Q: The target is the flagellar transcriptional regulator FlhD, from Burkholderiaceae.

Target sequence: MSATSDMLDEIREVNLSYLLFAQHLLREDKPMGMFRMGISDQLADVIASLSLAQTVKLAASNQMLCRFRFDDHTVLSALADKGKASAVAQAHSALLMASQPVGQIG

Starting binder: SLSPEEREKERKRAEIDAKADVLMPEIQAAYDAIIAQHEKMQAKAAAGAGGGDEEEEEEDERIYMRLMRKEMRIVRKILKLADEKEAL

Backbone model:
Amino acid sequence: MSATSDMLDEIREVNLSYLLFAQHLLREDKPMGMFRMGISDQLADVIASLSLAQTVKLAASNQMLCRFRFDDHTVLSALADKGKASAVAQAHSALLMASQPVGQIG
Amino acid sequence: SLSPEEREKERKRAEIDAKADVLMPEIQAAYDAIIAQHEKMQAKAAAGAGGGDEEEEEEDERIYMRLMRKEMRIVRKILKLADEKEAL
Repeated sequence: MSATSDMLDEIREVNLSYLLFAQHLLREDKPMGMFRMGISDQLADVIASLSLAQTVKLAASNQMLCRFRFDDHTVLSALADKGKASAVAQAHSALLMASQPVGQIG
Repeated sequence: SLSPEEREKERKRAEIDAKADVLMPEIQAAYDAIIAQHEKMQAKAAAGAGGGDEEEEEEDERIYMRLMRKEMRIVRKILKLADEKEAL
């Protein structure tokens, strides 16, 4: 069982798909691609300019190139359950805290 | 002043590059198809086509997943070509 080799192959596959899709979006509409990928103007220019050979080499980094746009688990939970009161509940809670007596909210 | 062996390797590299060049429009078309399907599904949701047709929604999701799998198959082909080129 060569689990390490299989895992590295899977990382390469995801990295290449990520880079090629990012290039596609950035070349079609740079501001929209930057928004959807959550990346800076400088990084967008680098990704859009990569040749296929450079992209394949970068994909073989042995680490995932993409990372979560949000590190806060409450934000991720709200996105996963958008049909419930998660985002509305956050807005509602903020309203309730603003209406509290002038004392202190910790 | 390339040896015969080095000339053969360069010919094989050119063949691999040509195969990769064919795959690039294919993966670009696959991305366009994925985006178009996503937009179709979003337009249905925005139009309030909540006529409750679960079968249509499930079919749209199956199409979307099929397109995603097709894109990944092309990614694997590109990586296989890269591995072949590296081995020369």

A: All structures and binding outcomes here are computational predictions, not measurements.

Q: Briefly, what does the binder change D83N do to binding?

A: It is predicted to impair it severely. Binder D83 forms a salt bridge with target R12, and the mutant has no reliable pose. Asparagine is similar in size but neutral, so the charge probably matters.

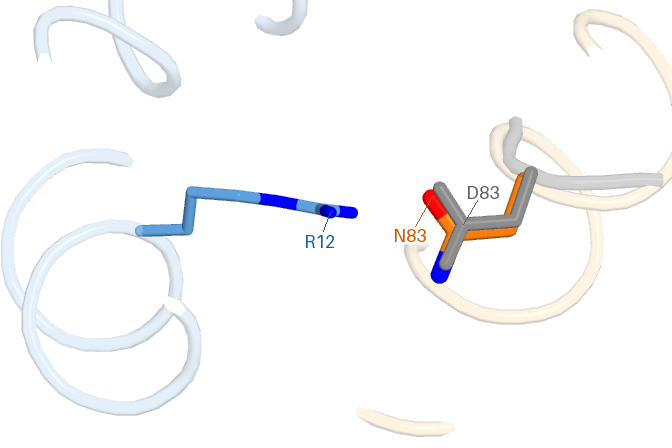
D83N laid onto the parent's pose by target R12, with the old side chain gray, the new one orange and target residues blue. Each close-up shows one of several predicted models, with close polar atoms joined by dashes; the description keeps to bonds found in a majority of the models.

Q: Does M24T+Y31F+L79A improve binding, or is it a liability?

A: Neither; it's predicted to be about neutral, so the parent sequence stays. The pose shifts, binder T24 loses methionine's contact with target L52, and A79 only grazes target R12 and L16, where leucine lay against both and E13. Binder F31 keeps tyrosine's contacts with target L20, F21 and H24. The contacts don't explain why the losses cost so little.

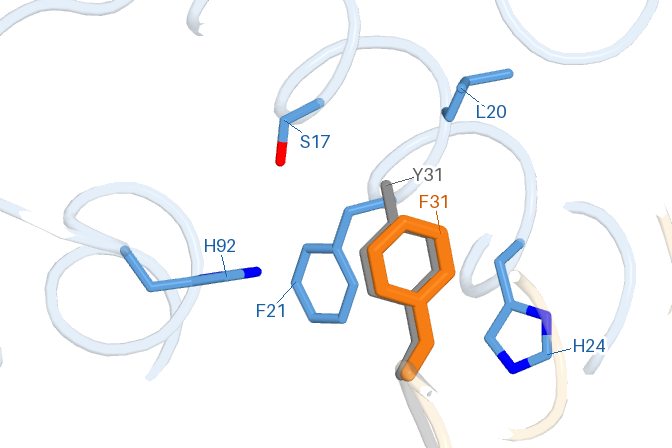
Y31F, with the old binder laid onto the new pose, by target S17, L20, F21, H24 and H92.

Q: I'm worried A20E+H38F might wreck binding. Should I be?

A: No, predicted binding improves, and this becomes the parent sequence. Binder A20 hardly reaches target L52, whereas the longer glutamate rests against it, as does binder I78 in the shifted pose. Neither residue at binder position 38 makes a lasting contact. Better packing around L52 may explain the gain, but neither change is isolated.

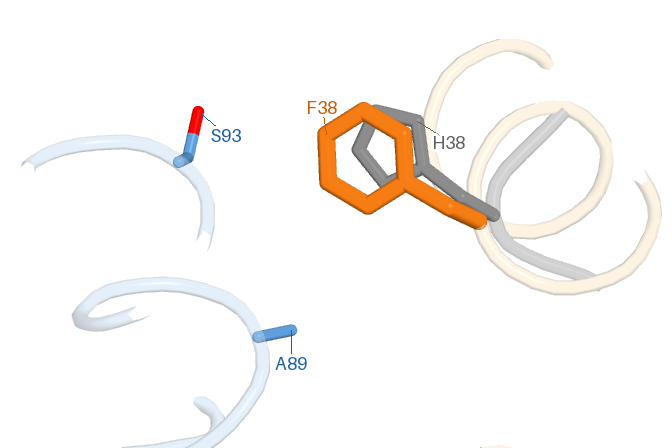
H38F, with the old binder laid onto the new pose, by target A89 and S93.

Q: How does Y64Q+L79N stack up against the parent sequence?

A: Far behind in predicted binding, with no convincing pose. Binder Y64 contacts target H92, and L79 lies against target R12, E13 and L16. Polar amides probably replace that packing poorly, though either change could be responsible.

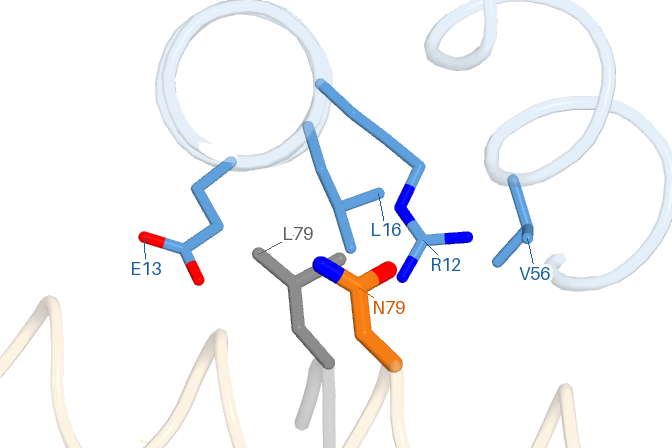
L79N with target R12, E13, L16 and V56.

Q: Briefly, I35W+M65F+R76N and binding?

A: The prediction is much worse, with no dependable placement. Binder I35 touches target F21 and L25, R76 forms a salt bridge with target E13, and M65 has no stable contact. Tryptophan may crowd its site, and asparagine gives up the charge, but their effects can't be separated.

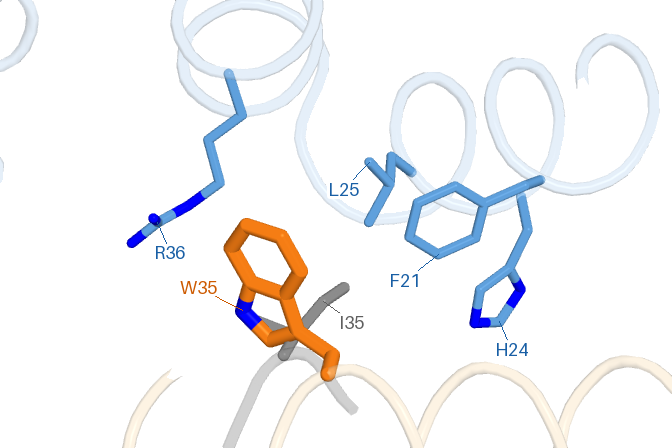
I35W with target F21, H24, L25 and R36.

Q: Does D32L help binding, or is it a liability?

A: It's a large predicted liability. Binder D32 hydrogen-bonds to target H24, which leucine's side chain cannot do. That may be why the mutant finds no reliable pose.

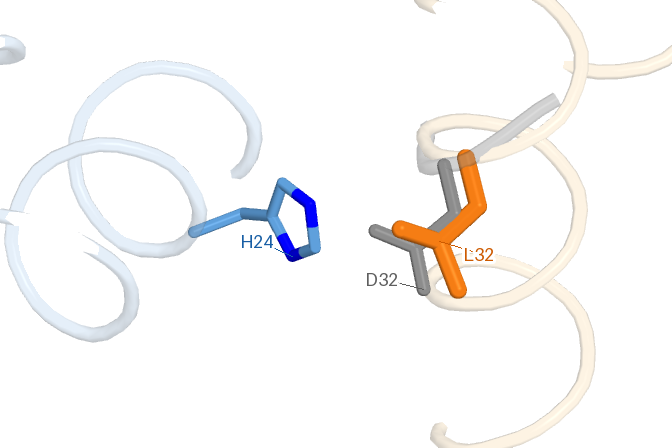
D32L with target H24.

Q: Should I worry that E20L+F38L might hurt binding?

A: Yes, binding is predicted to worsen. Binder position 20 still touches target L52, and 38 still lacks a steady partner. However, the pose shifts and binder I78 loses target L16, a plausible cause of the decline.

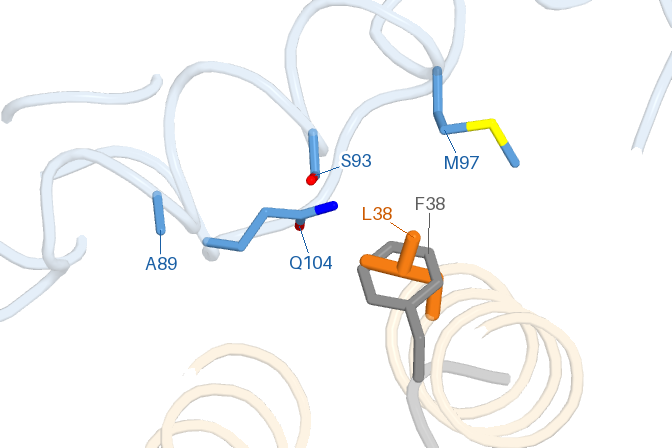
F38L with target A89, S93, M97 and Q104.

Q: How does Q28N compare with the parent sequence?

A: It's ahead in predicted binding and is carried forward. Binder Q28 rests against target H24; asparagine keeps that contact and adds a hydrogen bond. Being one carbon shorter seems to position the amide better for the histidine ring.

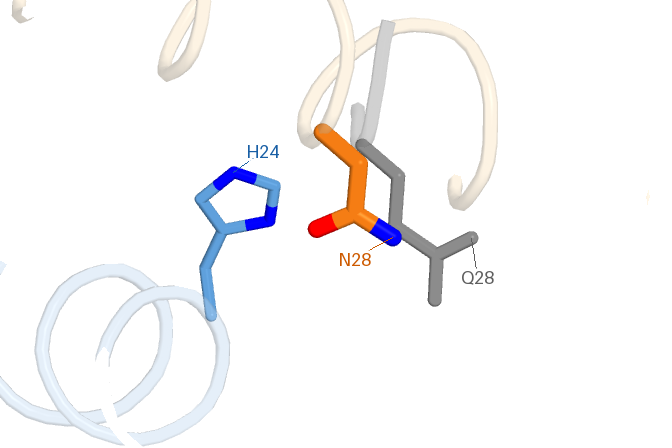
Q28N with target H24.

Q: In brief, what about Y31R+M68L+R76K?

A: It sharply impairs predicted binding and leaves the pose uncertain. Binder Y31 lies against target L20, F21 and H24 and hydrogen-bonds to the backbone of S17. Charged arginine probably suits that largely nonpolar patch poorly. Binder M68 has no regular contact, but K76 may not reproduce arginine's bridge to target E13, so the cause stays open.

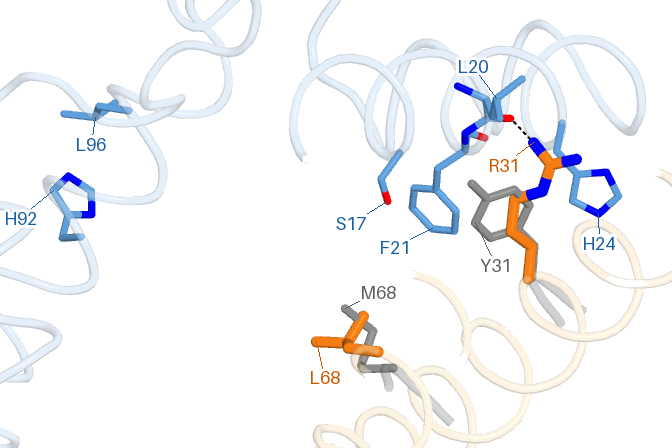
Y31R+M68L with target S17, L20, F21, H24, H92 and L96.

Q: Is E39K+Q42T+M65L an improvement or a liability?

A: A serious liability, as modelled. None of these binder positions holds a steady target contact before or after, so the contacts don't explain it.

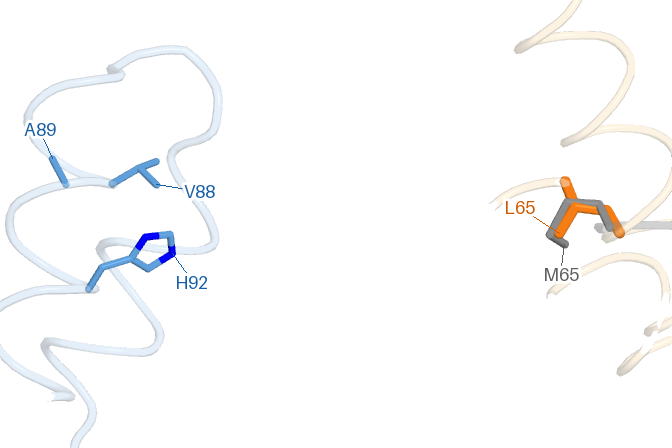
M65L with target V88, A89 and H92.

Q: I'm worried D83Q might wreck binding. Should I be?

A: Yes, it is predicted to worsen greatly. Glutamine loses the salt bridge to target R12, and binder I78 loses target L52. Both neutral amides fare badly at position 83, which strengthens the case for a negative charge.

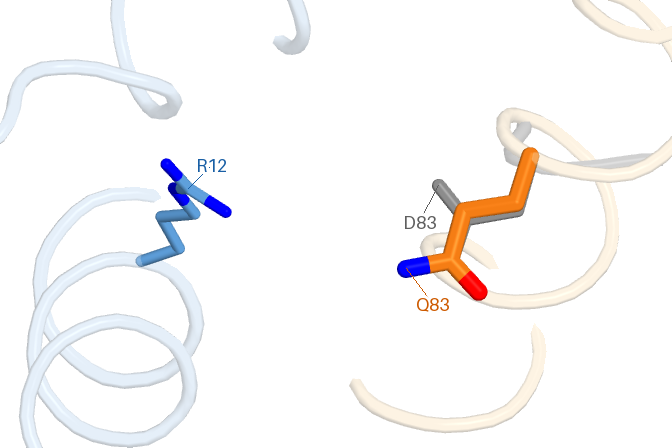
D83Q with target R12.

Q: How does F38L+R76V+D83M measure up to the parent sequence?

A: Far behind in the predictions, without a trustworthy pose. Binder F38 has no lasting contact, but R76 and D83 pair with target E13 and R12 respectively. Nonpolar replacements can form neither salt bridge, which is the likely cause.

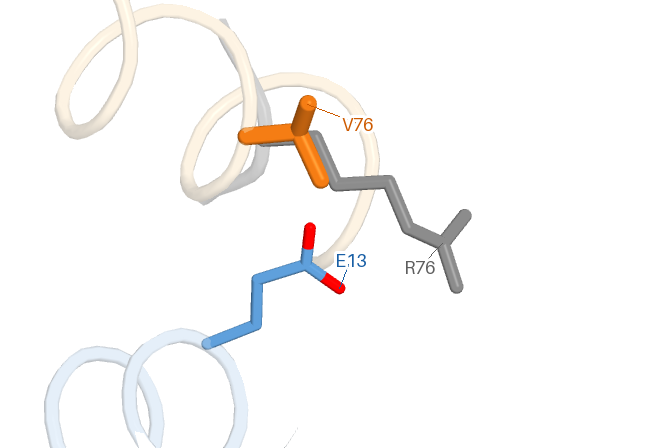
R76V with target E13.

Q: Briefly, R11A+P25V+Y31F and binding?

A: Predicted binding improves, and this becomes the parent sequence. Binder F31 gives up the hydrogen bond to target S17's backbone but stays against L20, F21 and H24, so the hydroxyl looks dispensable. Binder M24 gains contact with target L20, while binder positions 11 and 25 have no steady contact before or after. No single change can take the credit.

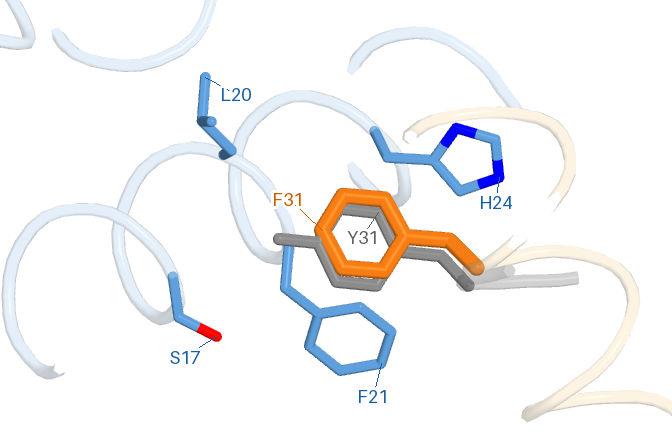
Y31F with target S17, L20, F21 and H24.

Q: Does R76Y+A82S improve binding, or is it a liability?

A: It's a predicted liability. Tyrosine only brushes target E13, where arginine made a salt bridge, and serine keeps little of alanine's contact with target V56. Binder M72 picks up target S17, apparently too little to compensate.

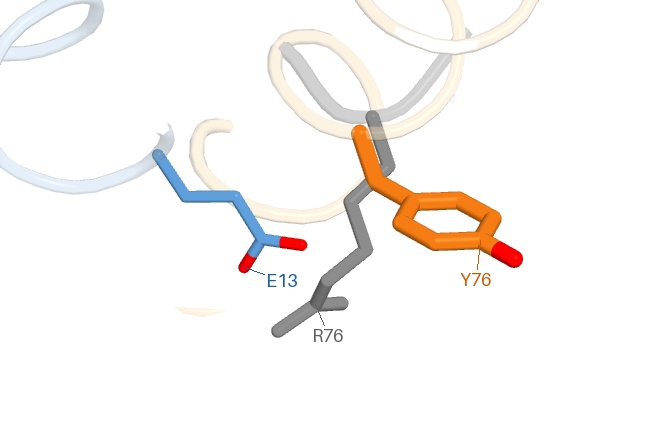
R76Y with target E13.

Q: Should I worry about V75Y?

A: Yes, binding is expected to be far worse, and no clear pose emerges. Binder V75 nestles against target E13, L16 and S17, where a tyrosine ring probably lacks room.

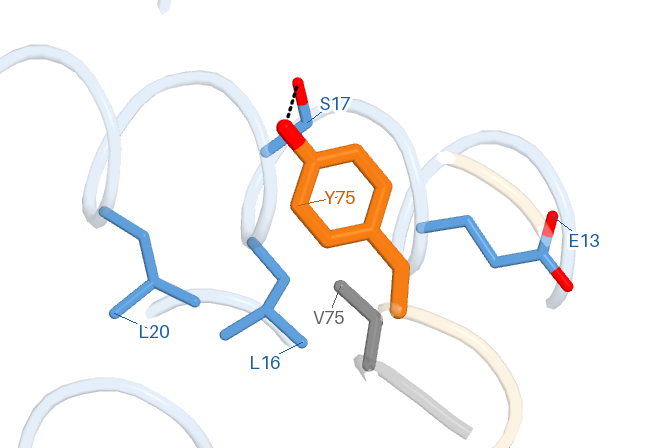
V75Y with target E13, L16, S17 and L20.

Q: How does K12R+E20Q+A30V stack up against the parent sequence?

A: Roughly level in predicted binding, so it isn't kept. Binder Q20 meets target L52 as glutamate does, suggesting that reach matters more than charge there. Binder positions 12 and 30 have no stable target contact in either design.

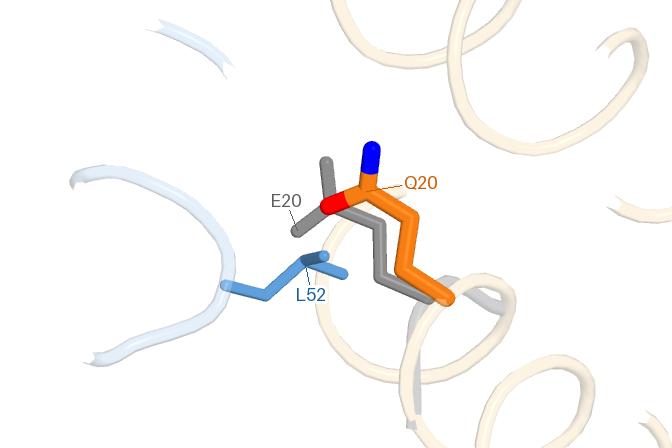
E20Q, with the old binder laid onto the new pose, by target L52.

Q: Which design comes out best overall?

A: The one carrying R11A+A20E+P25V+Q28N+Y31F+H38F. It is predicted to bind far better than the start, with a confidently modelled interface.

Its sequence: SLSPEEREKEAKRAEIDAKEDVLMVEINAAFDAIIAQFEKMQAKAAAGAGGGDEEEEEEDERIYMRLMRKEMRIVRKILKLADEKEAL

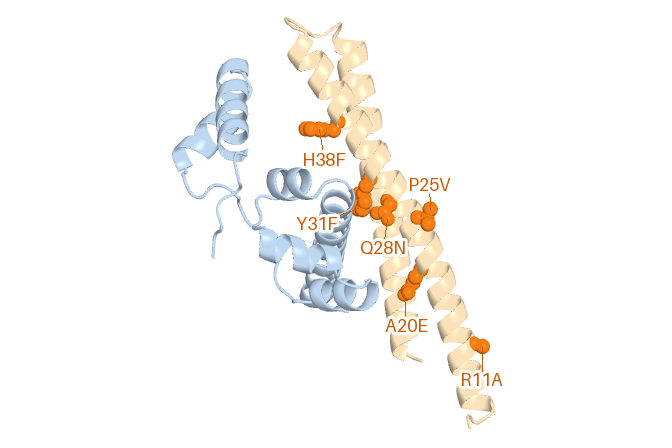
The final complex, with the target pale blue, the binder pale orange and side chains that differ from the start as orange spheres.

Q: What does this target want from a binder?

A: The predictions favor two helices that combine nonpolar packing with specific polar partners. On the first, binder F31, M24 and I35 cover target L20 and F21, while N28 and D32 offer short hydrogen-bonding side chains to target H24. Binder position 20 appears to suit glutamate or glutamine, long enough to join M24 against target L52.

On the second, they favor a compact V75 and aliphatic I78 and L79 around target L16, with a small A82 against target V56. Binder E71 hydrogen-bonds to target S17, and positive R76 and negative D83 complement target E13 and R12.

They argue most directly against neutralizing binder position 83, making 32 nonpolar or putting a large ring at 75. Replacing R76, or introducing arginine at 31, tryptophan at 35 or asparagine at 79, also looks unfavorable, though that evidence comes only from combined changes.